# Recognizing the helical face of a DUF2007 protein

This site on a DUF2007 domain-containing protein from Hyphomicrobiales poses a mixed chemical problem. Its helices expose small and aliphatic side chains around a histidine, with charged groups along the margins. An antibody Fv must cover the nonpolar surface while accommodating the polar groups.

Target sequence: MANFETILEHQDPSVLRVIVVALRAHGFHPEDEGLAGVLGTPGLIPPKGRGIVVPSVEAADARLLANALLEEMMRQD

Starting Fv: VH: EVQLLESGGGLVQPGGSLRLSCAASGFTFDDYVMSWVRQAPGKGLEWVSAITGSGGRIYYADSVKGRFTISRDNSKNTLYLQMNSLRAEDTAVYYCAKSELLIGPFDFWGQGTLVTVSS VL: DIQMTQSPSSLSASVGDRVTITCRASQSVYNFLNWYQQKPGKAPKLLIYAANKLQSGVPSRFSGSGSGTDFTLTISSLQPEDFATYYCQQTFYAPYTFGQGTKVEIK

The predicted pose of the binder on its target:
Amino acid sequence: MANFETILEHQDPSVLRVIVVALRAHGFHPEDEGLAGVLGTPGLIPPKGRGIVVPSVEAADARLLANALLEEMMRQD
Amino acid sequence: EVQLLESGGGLVQPGGSLRLSCAASGFTFDDYVMSWVRQAPGKGLEWVSAITGSGGRIYYADSVKGRFTISRDNSKNTLYLQMNSLRAEDTAVYYCAKSELLIGPFDFWGQGTLVTVSS
Amino acid sequence: DIQMTQSPSSLSASVGDRVTITCRASQSVYNFLNWYQQKPGKAPKLLIYAANKLQSGVPSRFSGSGSGTDFTLTISSLQPEDFATYYCQQTFYAPYTFGQGTKVEIK
Repeated sequence: MANFETILEHQDPSVLRVIVVALRAHGFHPEDEGLAGVLGTPGLIPPKGRGIVVPSVEAADARLLANALLEEMMRQD
Repeated sequence: EVQLLESGGGLVQPGGSLRLSCAASGFTFDDYVMSWVRQAPGKGLEWVSAITGSGGRIYYADSVKGRFTISRDNSKNTLYLQMNSLRAEDTAVYYCAKSELLIGPFDFWGQGTLVTVSS
Repeated sequence: DIQMTQSPSSLSASVGDRVTITCRASQSVYNFLNWYQQKPGKAPKLLIYAANKLQSGVPSRFSGSGSGTDFTLTISSLQPEDFATYYCQQTFYAPYTFGQGTKVEIK
């Protein structure tokens, strides 16, 4: 079964947006968290700014990238 | 001590093929993203390809897509680059480099192996 | 692809000078910008990662600054061993592009 997994949760939607951009730039298929929570229900739009989901087949690598991005973004310049 | 040693370079005619190897030691090879970076004589650095630790994700520069194939054998701690349909503009020193993450820096580089594509 | 443009392409400076090299990205790469040093006949060596973080073992006279599209590598007091070519690299987008390089010559 093609399932989605949550790979990252964060409160700040601007942080999640940057991570989504980076994941897409690396060929992953991330979406806002609620999409996977509604599993196979077309047309339901999840709330933004809560989490990132990806297809389960890409979750391991996507989680590594997402966590690395979050760690780097939480460091100050 | 981290070591990366490239081999397999040499002289090859246009249209030919060559396989490069990069032997790794001193770190847990399958935890790292590996890249090939090349440098034409007297020119700057050009990223060529990357492969994730598991081999699950592979990326190529447009200039080599369809001609080059990156792979790794984690049981042998070895990275490969199969280069087909070689052109004169592929002439370069080829470096292998490691990073902890796709978006991370290349924190260690091999010394390179020279590929010359000439009639 | 993200284009990375370095300035200047080359420079000459005296020992003790403050040297500044700039790197401009064609669109935001946030702070995912690295600097490398390459001496003649040698492999590149990482100096700075994440725009401003000093790699272990790199002398403190090297520093990086900037975010988004505009980045700077600074050598606060140039030493004879700093004769090299310097490259910036972005890693936010694949392909991971390098600047064209800045050659630093010591008088």

Numbering is sequential along each chain. Binder residues are labelled heavy-chain or light-chain, and all others belong to the target. Every structure and outcome here comes from computation, not from an assay.

## 1. Heavy-chain G56R and light-chain K53R

Heavy-chain G56, in CDR-H2, only grazes D61. Light-chain K53, in CDR-L2, lies against the like-charged R75. Predicted affinity for this variant goes up, and it becomes the current lead. Heavy-chain R56 packs against D61 and forms a salt bridge with it, while light-chain R53 stays beside R75 and bridges to D77. Either charge pair could explain the gain.

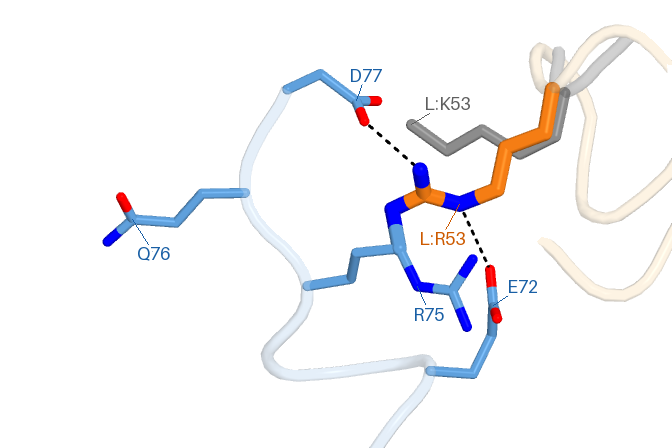
Light-chain K53R near E72, R75 and D77, with the old side chain gray, the new one orange and target residues blue. Throughout, dashed lines are the polar contacts of just the one model drawn; a bond that most other predictions lack is treated as absent in the text.

## 2. Light-chain F32W and A94Q

Light-chain F32, in CDR-L1, rests on L69 and E72, and light-chain A94, in CDR-L3, brushes A25 and H26. The variant's computed affinity increases, so both edits are kept. The larger indole also reaches M73, whereas the glutamine remains in marginal contact. Broader nonpolar coverage is a plausible cause, though neither edit is tested alone.

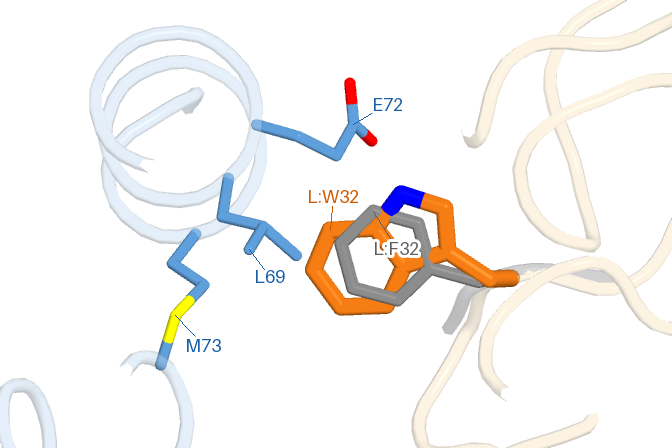
Light-chain F32W beside L69, E72 and M73.

## 3. Light-chain R53D

Light-chain R53 packs against R75 despite their shared charge. If it became aspartate, binding would probably be severely compromised. The carboxylate sits near E72, the R75 contact disappears, and heavy-chain R57 loses its hydrogen bond to the G27 backbone. Reversing the charge seems to exchange one repulsion for another while sacrificing packing.

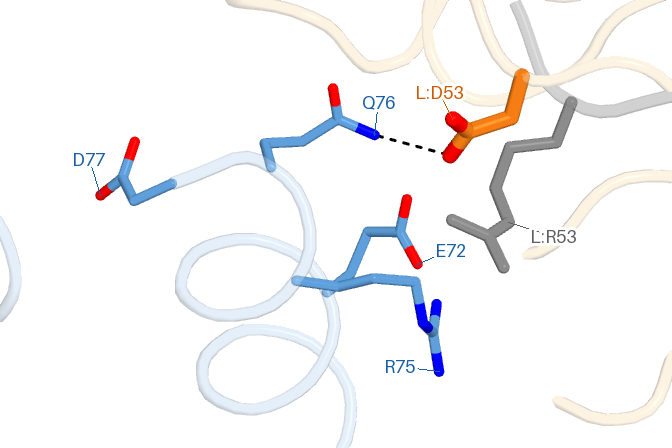
Light-chain R53D near E72, R75 and D77.

## 4. Heavy-chain R57P and light-chain Y93F

Heavy-chain R57 hydrogen-bonds to the G27 backbone, packs on F28 and D61, and pairs with E58. Light-chain Y93 covers V21 and A25. Predicted affinity falls steeply, and no reliable complex emerges. Proline lacks arginine's reach and hydrogen-bond donors, making it the likelier culprit, but the missing tyrosine hydroxyl may also matter.

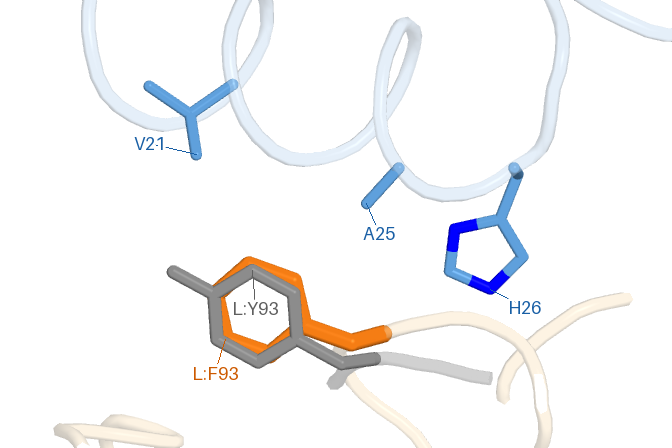
Light-chain Y93F beside V21, A25 and H26.

## 5. Heavy-chain R56K

Heavy-chain R56 lies against D61 in a salt bridge. The lysine variant's modelled affinity decreases sharply. Lysine keeps the charge yet hardly reaches D61, suggesting that the longer side chain and broad guanidinium group of arginine are needed to engage this carboxylate.

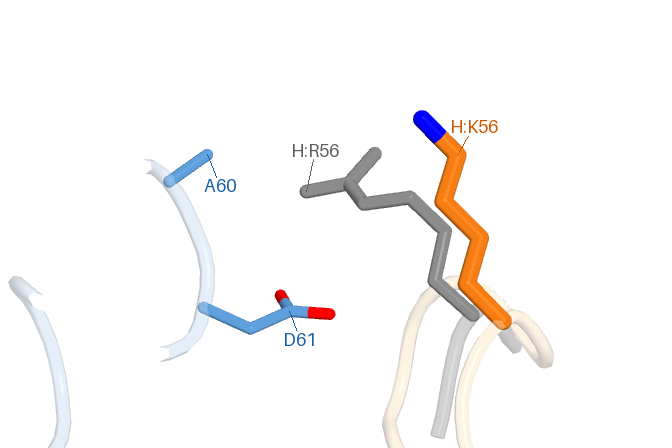
Heavy-chain R56K near A60 and D61.

## 6. Light-chain Y93K

The ring of light-chain Y93 lies over V21 and A25. With lysine here, binding would probably be much weaker. The binder's placement becomes uncertain, so new contacts cannot be read. A flexible, charged chain is presumably a poor cover for this nonpolar patch.

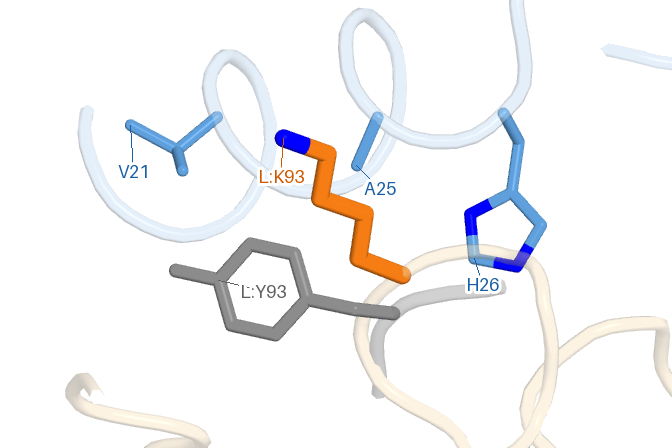
Light-chain Y93K beside V21, A25 and H26.

## 7. Light-chain F92S and Y96S

In CDR-L3, light-chain F92 spans V18, V21 and A22, while light-chain Y96 packs against H26 and hydrogen-bonds to it. Predicted affinity drops greatly, with no dependable binding geometry. Two serines probably leave too much of the helix uncovered, although their separate costs are unknown.

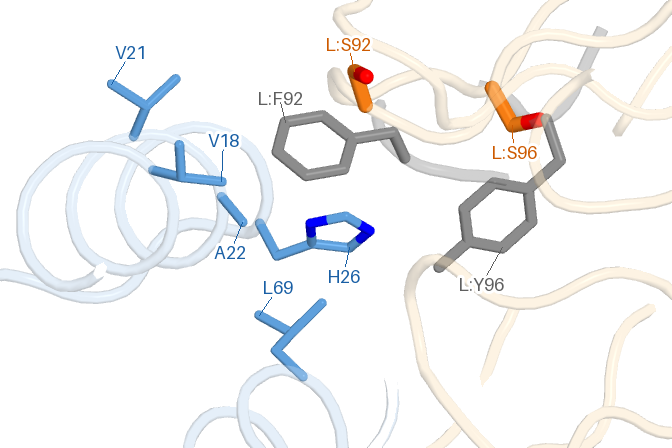
Light-chain F92S and Y96S facing V18, V21, A22 and H26.

## 8. Light-chain Y93T

This edit places a short, branched alcohol where light-chain Y93 meets V21 and A25. The variant's computed affinity decreases markedly. Threonine hydrogen-bonds to the A25 backbone, but the ring's packing is gone and light-chain F92 loses V18. As with lysine, the loss suggests that a broad aromatic face matters here.

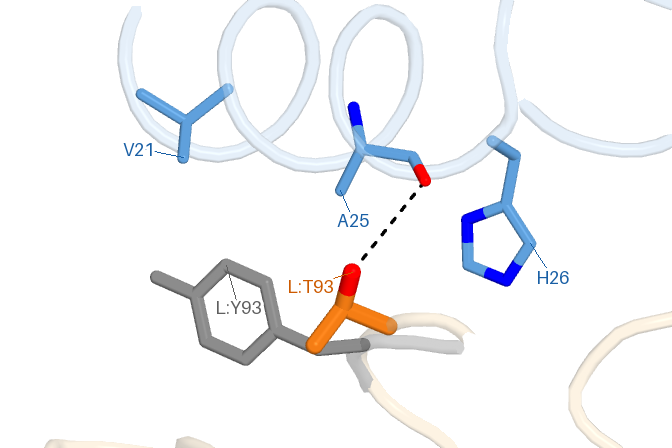
Light-chain Y93T beside V21, A25 and H26.

## 9. Heavy-chain L102F and I103T

In CDR-H3, heavy-chain L102 touches H26 and heavy-chain I103 touches L65. If both edits were made, binding would probably suffer badly. Phenylalanine still meets H26, while threonine contacts L69 instead of L65. A hydroxyl among leucines could be costly, as could the bulkier ring; the variant does not separate them.

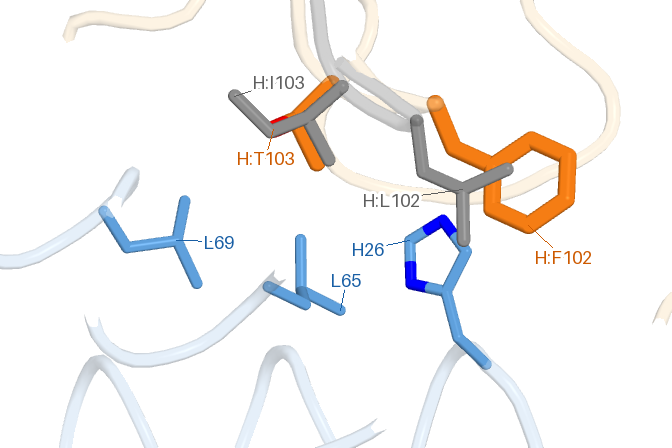
Heavy-chain L102F and I103T near H26, L65 and L69.

## 10. Heavy-chain Y59F and I103F

Heavy-chain Y59, in CDR-H2, packs on H26 and hydrogen-bonds to its backbone, and heavy-chain I103 rests on L65. Predicted affinity goes far down, and the complex cannot be modelled with confidence. The lost hydroxyl, crowding near L65, or both may be responsible.

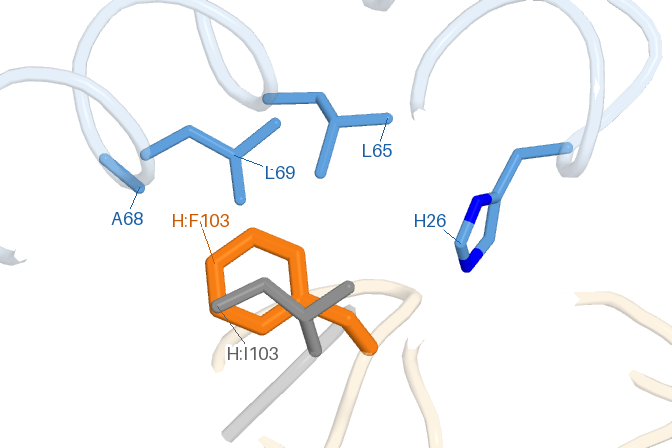
Heavy-chain I103F near H26, L65, A68 and L69.

## 11. Light-chain W32F and Y96W

Light-chain W32 covers L69, E72 and M73, and light-chain Y96 both packs against and hydrogen-bonds to H26. The variant's expected affinity decreases substantially. Phenylalanine gives up M73, and the new tryptophan keeps a hydrogen bond to H26 without the packing. Heavy-chain R56 also stops packing on D61. The penalty may reflect these scattered losses together.

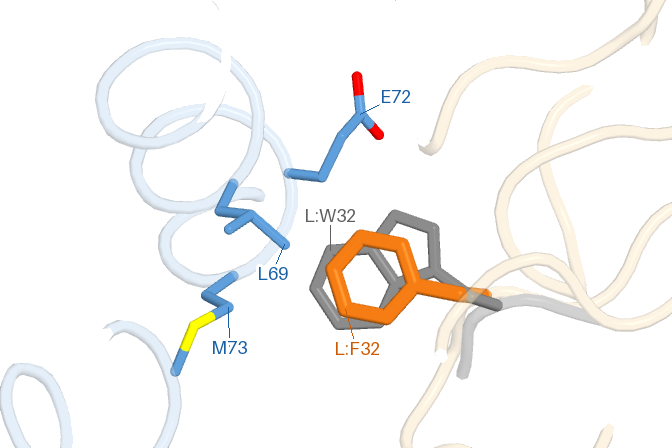
Light-chain W32F beside L69, E72 and M73.

## 12. Heavy-chain S54G

Heavy-chain S54, in CDR-H2, makes only glancing contact with D61. If it became glycine, binding would probably be compromised. Glycine holds no lasting contact with the target. So faint an interaction explains little, though removing a potential partner for D61 or loosening the loop could contribute.

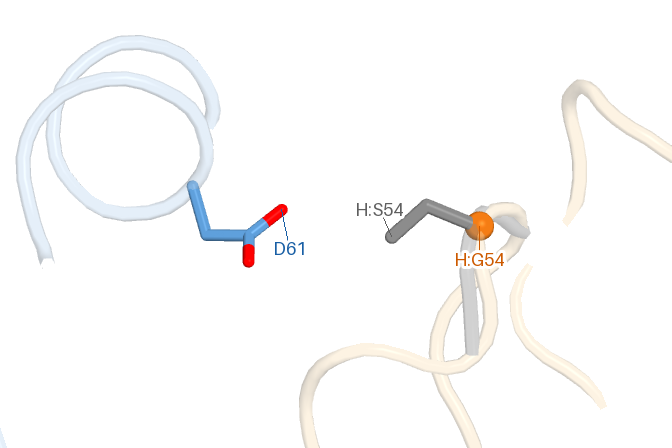
Heavy-chain S54G near D61.

## 13. Heavy-chain Y59F

This edit alone removes the hydroxyl of heavy-chain Y59, the residue bonded to the H26 backbone. Predicted affinity falls sharply. The ring stays on H26 without the hydrogen bond. Heavy-chain I103 gains H26 and light-chain N52 bonds to R75, but packing is lost between heavy-chain R56 and D61, heavy-chain L102 and H26, and light-chain W32 and M73. The hydroxyl appears to position the wider interface.

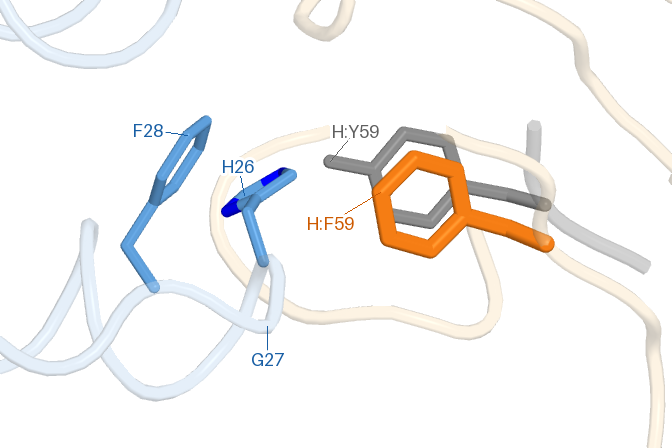
Heavy-chain Y59F beside H26, G27 and F28.

## 14. Heavy-chain L101S

Heavy-chain L101, in CDR-H3, packs on A68. The serine variant's computed affinity increases greatly, making it the current lead. Serine scarcely touches A68, but heavy-chain S54 now hydrogen-bonds to D61, heavy-chain R57 bonds to the H26 backbone, and heavy-chain L102 reaches F28. Light-chain Y93 loses V21, and light-chain Y96 loses its H26 hydrogen bond. Removing bulk probably lets the heavy-chain loops settle more closely.

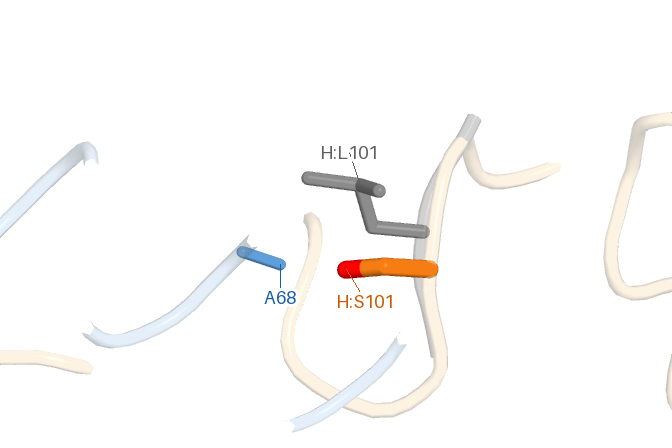
Heavy-chain L101S beside A68.

## 15. Heavy-chain L102I and light-chain F92Y

Heavy-chain L102 now touches H26, F28 and L65. Light-chain F92 covers V18, V21 and A22, with its backbone bonded to H26. With both edits, binding would probably be weaker. Tyrosine adds a hydrogen bond to the V18 backbone, and light-chain Y93 regains V21. However, isoleucine misses F28, heavy-chain S54 releases D61, and light-chain Q94 loses a backbone bond to A25. These losses seem to outweigh the gains, but neither edit can be singled out.

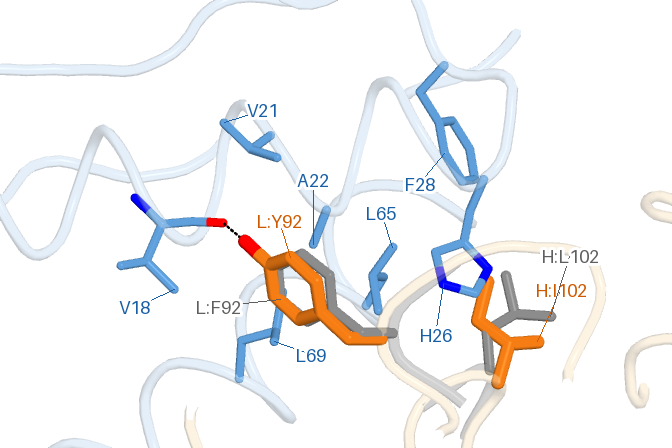
Heavy-chain L102I and light-chain F92Y near V18, A22, H26, F28 and L65.

## 16. Light-chain R53Y and F92A

In the current lead, light-chain R53 packs on R75 and forms a salt bridge with E72, while light-chain F92 covers V18, V21 and A22. Predicted affinity goes down steeply. Tyrosine hydrogen-bonds to R75 but abandons E72, and alanine only skims A25 and H26. Light-chain Y30 shifts from V18 to V21, and light-chain W32 loses E72 and M73. Both the broken charge pair and the lost ring are plausible causes.

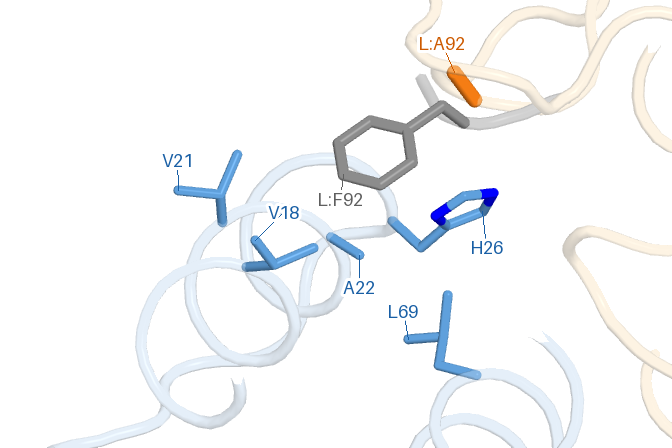
Light-chain F92A facing V18, V21, A22 and H26.

## 17. Heavy-chain S101M

Heavy-chain S101 makes minimal contact with A68. The methionine variant's modelled affinity decreases sharply. Packing on A68 returns, as do the contacts of light-chain Y93 with V21 and light-chain Y96 with H26. Hydrogen bonds break between heavy-chain S54 and D61, and between the light-chain T91 and F92 backbones and H26. Like leucine, methionine seems to prop the interface in a less favorable arrangement.

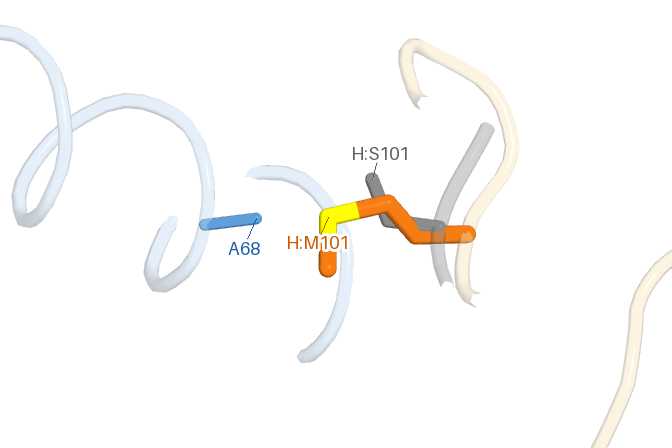
Heavy-chain S101M beside A68.

## What this target asks of a binder

The best design is variant 14, carrying heavy-chain G56R and L101S with light-chain F32W, K53R and A94Q. Its modelled interface is confident, and its predicted binding is far better than that of the starting Fv.

Final Fv: VH: EVQLLESGGGLVQPGGSLRLSCAASGFTFDDYVMSWVRQAPGKGLEWVSAITGSGRRIYYADSVKGRFTISRDNSKNTLYLQMNSLRAEDTAVYYCAKSESLIGPFDFWGQGTLVTVSS VL: DIQMTQSPSSLSASVGDRVTITCRASQSVYNWLNWYQQKPGKAPKLLIYAANRLQSGVPSRFSGSGSGTDFTLTISSLQPEDFATYYCQQTFYQPYTFGQGTKVEIK

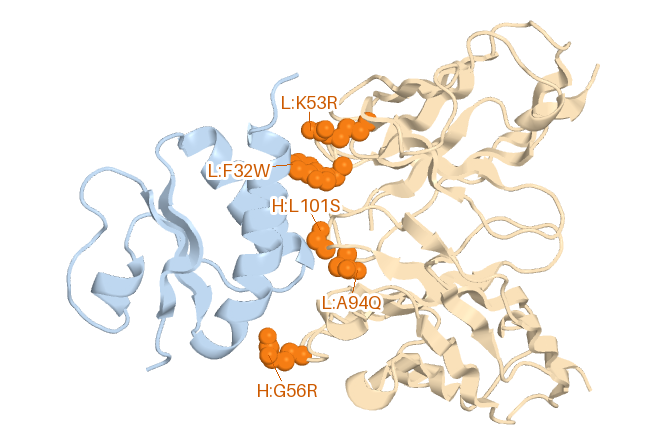
The final complex, with the target pale blue, the binder pale orange and side chains that differ from the start as orange spheres.

The predictions favor close polar recognition of H26 and its neighbors. Heavy-chain Y59 and R57 bond to the target backbone there, while light-chain T91, F92 and Q94 engage H26 from CDR-L3. At the acidic margins, they favor arginine at heavy-chain 56 and serine at heavy-chain 54 for D61, and arginine at light-chain 53 for E72.

Across the helices, the favored cover is aromatic: light-chain F92 over V18, V21 and A22, light-chain Y93 over A25, and light-chain W32 over L69, E72 and M73. Aliphatic heavy-chain L102 and I103 fill the space between H26, F28, L65 and L69. Apart from Y93, the evidence for these packing residues comes from paired edits. Heavy-chain 101, opposite A68, does best as a small serine.

The predictions disfavor long hydrophobic side chains at heavy-chain 101, lysine at heavy-chain 56, loss of the heavy-chain Y59 hydroxyl, an acid at light-chain 53, and lysine or threonine at light-chain 93. An added contact appears useful only when the surrounding interface keeps its fit.